Interviewer: The target is a histone acetyltransferase HPA2/related acetyltransferase from Hahella, possibly just one domain of it.

Target sequence: MNANTDVYFRESDDQSFAERVIRESMAEYFNKYEVEWTPERVSKYWGDHENYDIFYREEKVGVLRLAFDEEACIVRDMHVLPAYRNLGVGSQAIQRAFTAAWVRELPSVRLKTFVCNPSKNLYRRHGFALVDRKDNLILMEKKVD

Starting binder: MRKLRFTRAELRRLAREFGPDFAFAVRAVISIADRDPDGRYVFTRSLNPELFDALLRVEERRA

All structures and outcomes here are computed, not measured in an assay.

Would you keep the binder edit R16K or drop it?

Designer: Either way; predicted binding doesn't shift. On the binder's first helix, lysine retains arginine's salt bridge to target E105 and its contact with V103. It loses a hydrogen bond to the V103 backbone, apparently at little cost. The starting design stays as the reference, the best so far.

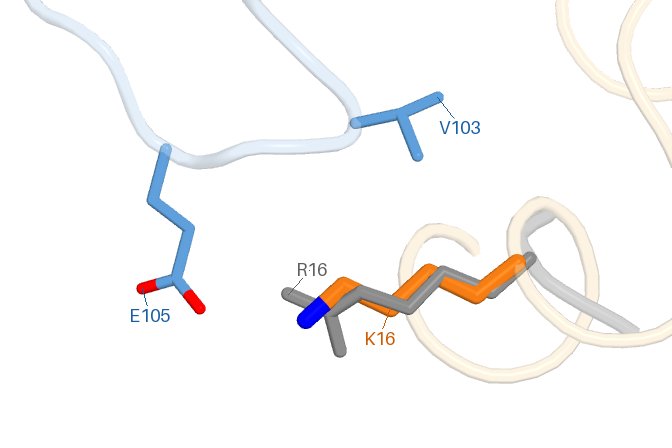
R16K near target V103 and E105, with the old side chain gray, the new one orange and target residues blue. Here and below, any dashes link polar atoms that lie close in one sampled model; the text goes by what most predictions agree on, which may be fewer bonds.

Interviewer: Is predicted binding lower or higher after R12A?

Designer: Lower. R12, a helical turn from R16, lies against target W102, V103 and E105, hydrogen-bonds to the W102 backbone and pairs with E105's charge. Alanine has neither the reach nor the charge, which may be why the binder can no longer be placed reliably.

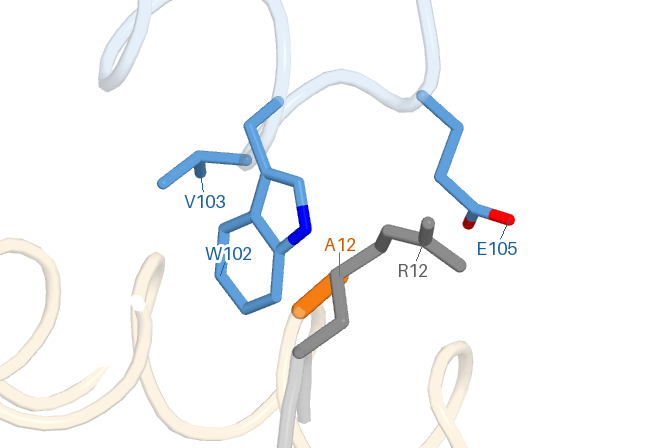
R12A with target W102, V103 and E105.

Interviewer: Gain, loss or no change from R8K?

Designer: Essentially no predicted change. Lysine, earlier in the same helix, still touches target W102 but lacks arginine's hydrogen bond to the D145 backbone. That bond looks dispensable.

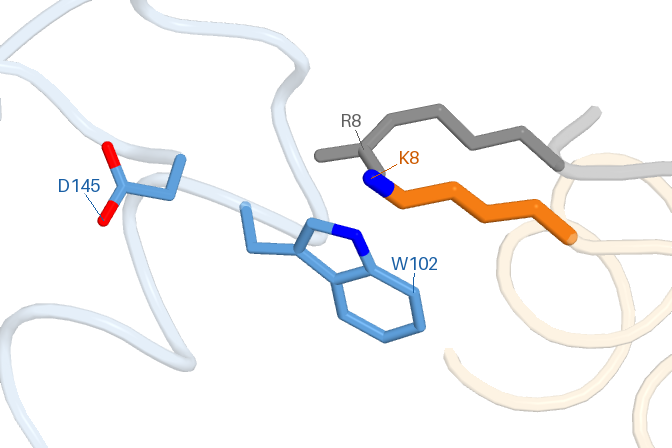
R8K with target W102 and D145.

Interviewer: Would you keep R12S+R16A?

Designer: Drop it; predicted binding suffers badly. Both salt bridges to target E105 depend on side chains this removes, and the binder's position becomes uncertain. The drop exceeds that of R12A, hinting that R16 contributes, though serine at 12 also differs.

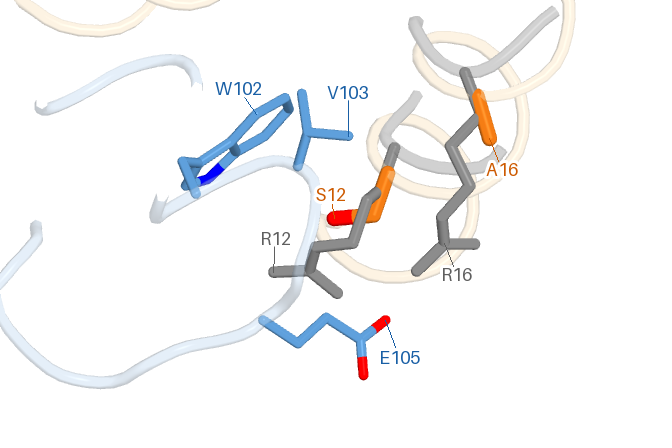
R12S+R16A with target W102, V103 and E105.

Interviewer: Does A23Y+R27S lower or raise predicted binding?

Designer: It lowers it sharply, leaving no dependable arrangement. In the binder's second helix, R27 hydrogen-bonds to target Q95 and rests against F98, T99 and W102, while A23 just brushes T99, W102 and V103. Serine may leave a gap, or tyrosine may crowd the target helix; I can't separate the two.

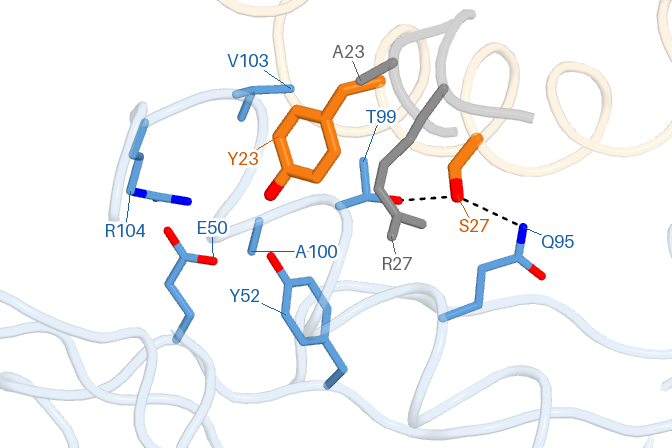
A23Y+R27S with nearby target residues, including Q95, T99 and V103.

Interviewer: Gain, loss or no change from S46E?

Designer: No real change is predicted. Neither residue in this binder loop makes lasting contact with the target, so the added charge probably has little to act on.

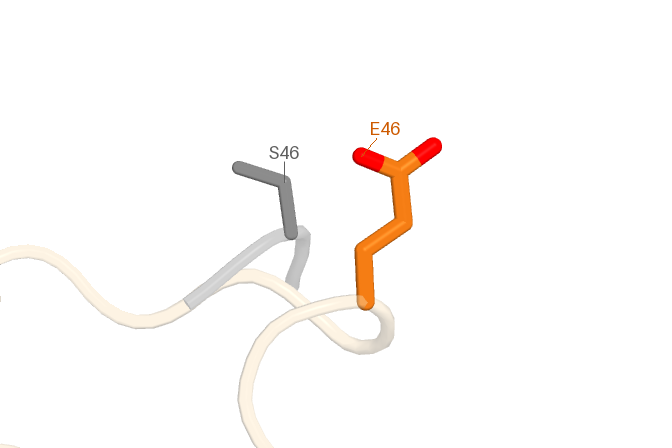
S46E, with no target residue near enough to draw.

Interviewer: Keep or drop R27Y?

Designer: Keep it; predicted binding improves. Tyrosine gives up the hydrogen bond to target Q95 but still meets F98, T99 and W102. A flat ring plausibly suits that aromatic patch better than a flexible, charged chain. Binder L11 also replaces R8 against W102. This becomes the reference.

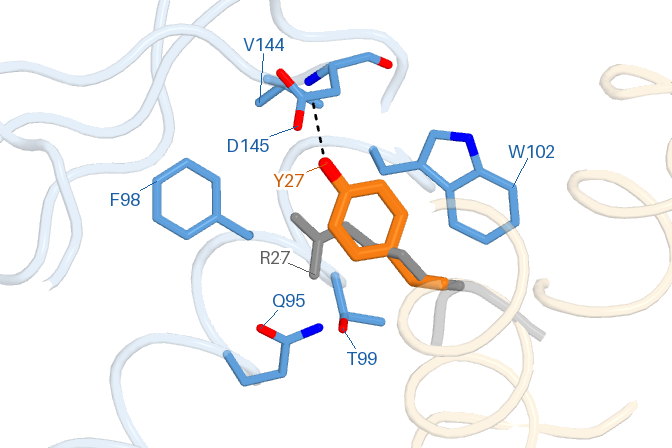
R27Y with target Q95, F98, T99, W102, V144 and D145.

Interviewer: Is predicted binding lower or higher after D21I?

Designer: Much lower. D21, in the second helix, forms a salt bridge with target R96. Uncharged isoleucine finds no stable contact in its place, suggesting that this charge pair is an important anchor.

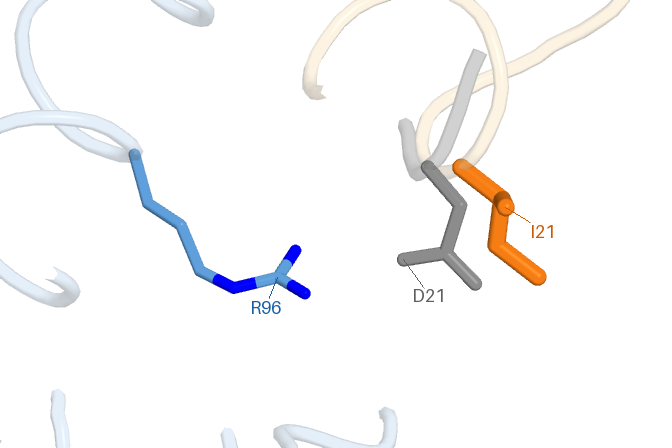
D21I with target R96.

Interviewer: Gain, loss or no change from R12F+R16G?

Designer: A large predicted loss, with the binder's placement unresolved. Phenylalanine offers bulk but cannot pair with target E105. Glycine removes the other positive side chain and may also loosen the helix.

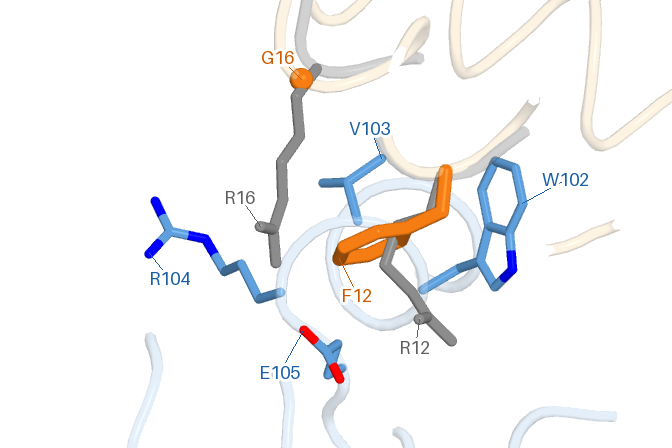
R12F+R16G with target W102, V103, R104 and E105.

Interviewer: Would you keep L11A+R12H?

Designer: Drop it; predicted binding falls steeply, and no trustworthy complex emerges. Alanine trims away the leucine surface that meets target W102. Histidine is shorter than arginine and mostly neutral, so probably a poor partner for E105. Either edit could be responsible.

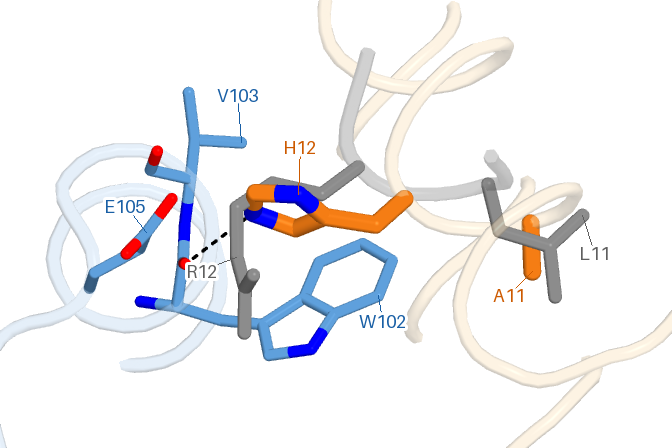
L11A+R12H with target W102, V103 and E105.

Interviewer: Does predicted binding go down or up with A15E+D21S?

Designer: Far down, and the docking is uncertain. Binder A15 sits against target W102, where glutamate would introduce bulk and charge. Serine removes the charge that pairs with R96. Given D21I, that alone might suffice, so I can't judge A15E separately.

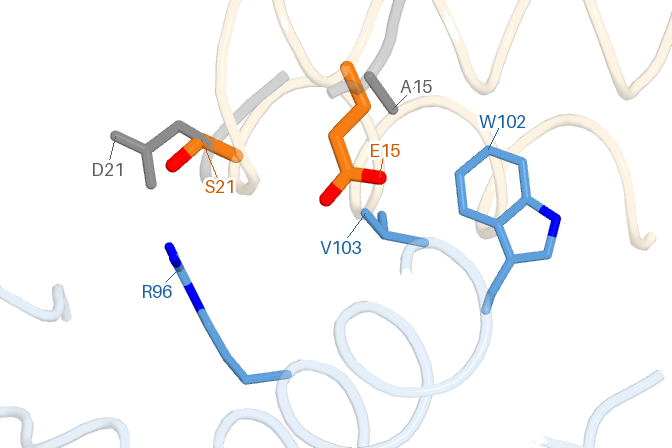
A15E+D21S laid onto the earlier design's pose, with target R96, W102 and V103.

Interviewer: Gain, loss or no change from R12A+R16Y?

Designer: A heavy predicted loss, again without a reliable placement. Tyrosine could in principle cover target V103, but neither new residue complements E105. Every design lacking both positive charges here fares much worse, whatever the replacements' size.

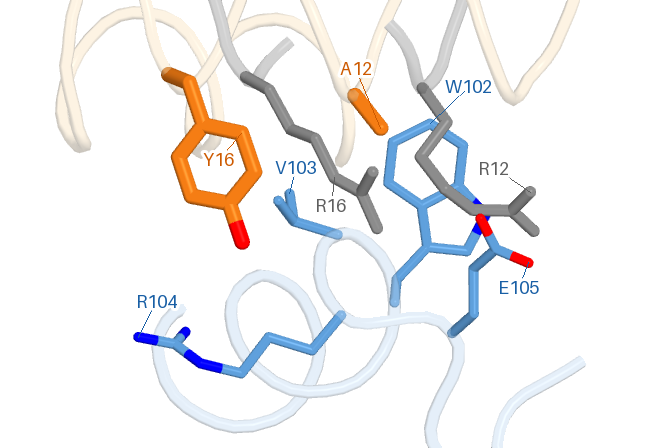
R12A+R16Y with target W102, V103, R104 and E105.

Interviewer: Keep or drop R16K+I30M?

Designer: Keep it; binding is predicted to improve. In the second helix, I30 only grazes target W102, whereas the longer, flexible methionine settles against its ring. K16 touches V103 but here lacks arginine's backbone hydrogen bond and E105 salt bridge. Since R16K was neutral earlier, methionine is the likelier cause, though it isn't tried alone. Both edits enter the reference.

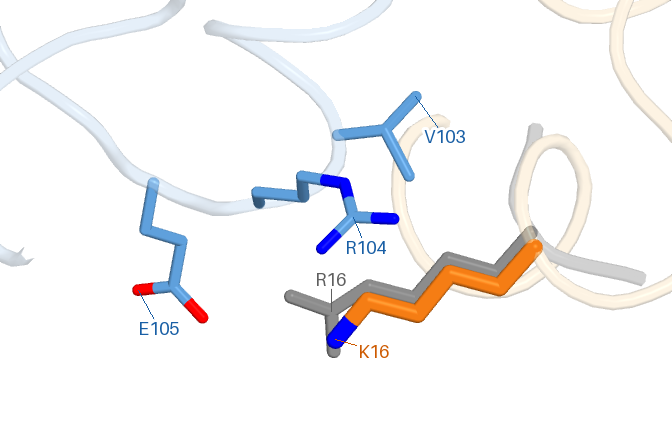
R16K with target V103, R104 and E105.

Interviewer: Is predicted binding lower or higher after L11M?

Designer: Lower. Both side chains touch target W102, so the contacts don't explain it. Leucine's branched shape may simply fit better, and it stays.

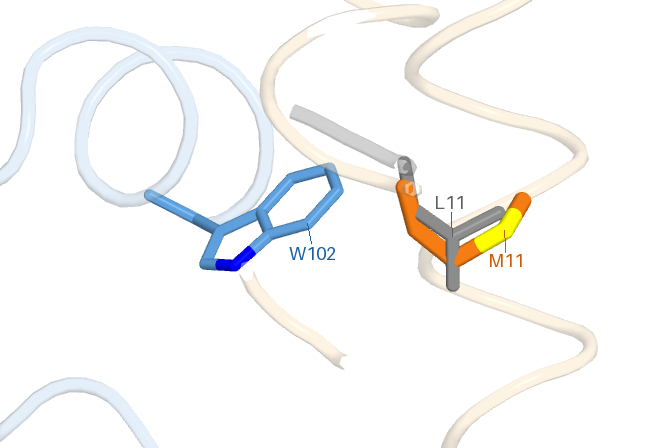
L11M with target W102.

Interviewer: Gain, loss or no change from Y27W+A28T?

Designer: A predicted gain. Tryptophan retains tyrosine's contacts with target F98, T99 and W102, and extends to Q95 and V144. It hydrogen-bonds to Q95, where tyrosine in the reference bonds to the D145 backbone. Binder F24 also gains contact with target F9 and Q92. Position 28 stays peripheral: alanine skims target M1 and Q95, threonine only Q95. The larger ring looks the likelier contributor, but both edits join the reference together.

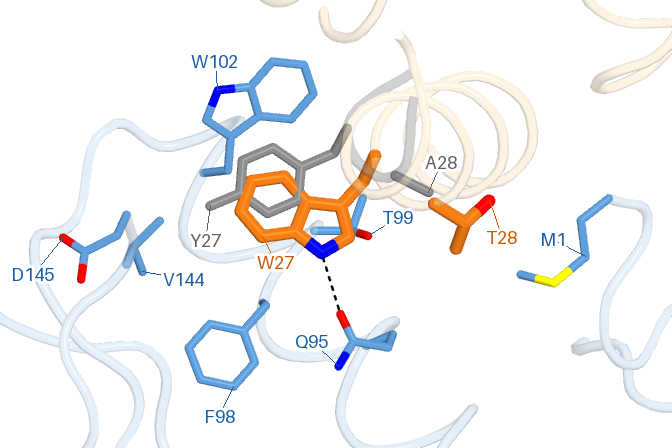
Y27W+A28T with target M1, Q95, F98, T99, W102, V144 and D145.

Interviewer: Would you keep W27Y+F52L?

Designer: Drop it; predicted binding suffers. Tyrosine still meets target Q95, F98, T99 and W102, but loses V144 and the Q95 hydrogen bond, while binder F24 loses F9 and Q92. That supports tryptophan's role. Binder position 52, in the third helix, has no persistent target contact with either residue, though F52L could affect the fold.

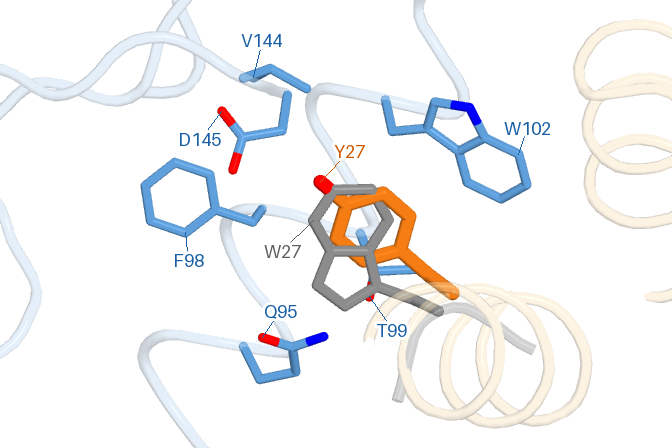
W27Y with target Q95, F98, T99, W102, V144 and D145.

Interviewer: Which design is best overall?

Designer: The one carrying R16K+R27W+A28T+I30M relative to the start. It is predicted to bind far better, with a confidently modelled interface.

Its sequence: MRKLRFTRAELRRLAKEFGPDFAFAVWTVMSIADRDPDGRYVFTRSLNPELFDALLRVEERRA

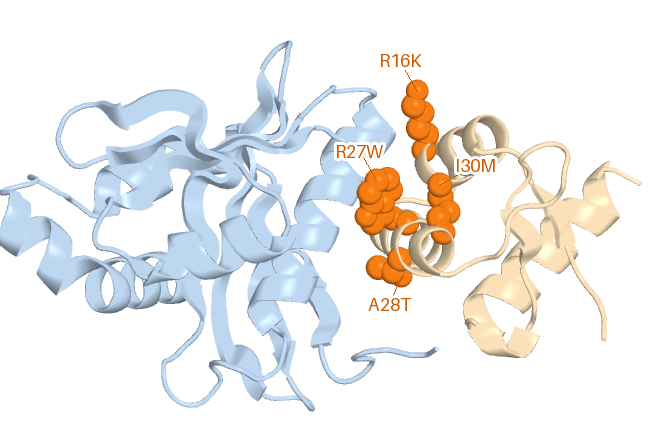
The whole final complex, with the target pale blue, the binder pale orange and side chains that differ from the start as orange spheres.

Interviewer: What does this target want from a binder?

Designer: The predictions favor nonpolar cover around target W102, supplied by binder L11, A15, V26, W27 and M30. Position 27 does best with tryptophan, which spans target Q95, F98, T99, W102 and V144 and donates a hydrogen bond to Q95. Binder F24 extends the patch toward target F9 and Q92.

Complementary charges flank this patch. The predictions favor aspartate at binder 21 for target R96, and arginine at 12 with arginine or lysine at 16 for target E105; K16 makes that salt bridge in the final model. Binder positions 8 and 46 tolerate the edits tried.

Avoid removing those flanking charges or swapping L11 for methionine. Treat bulk at binder 23 and charge at 15 cautiously, since each appears only in a paired edit that is predicted to bind much worse.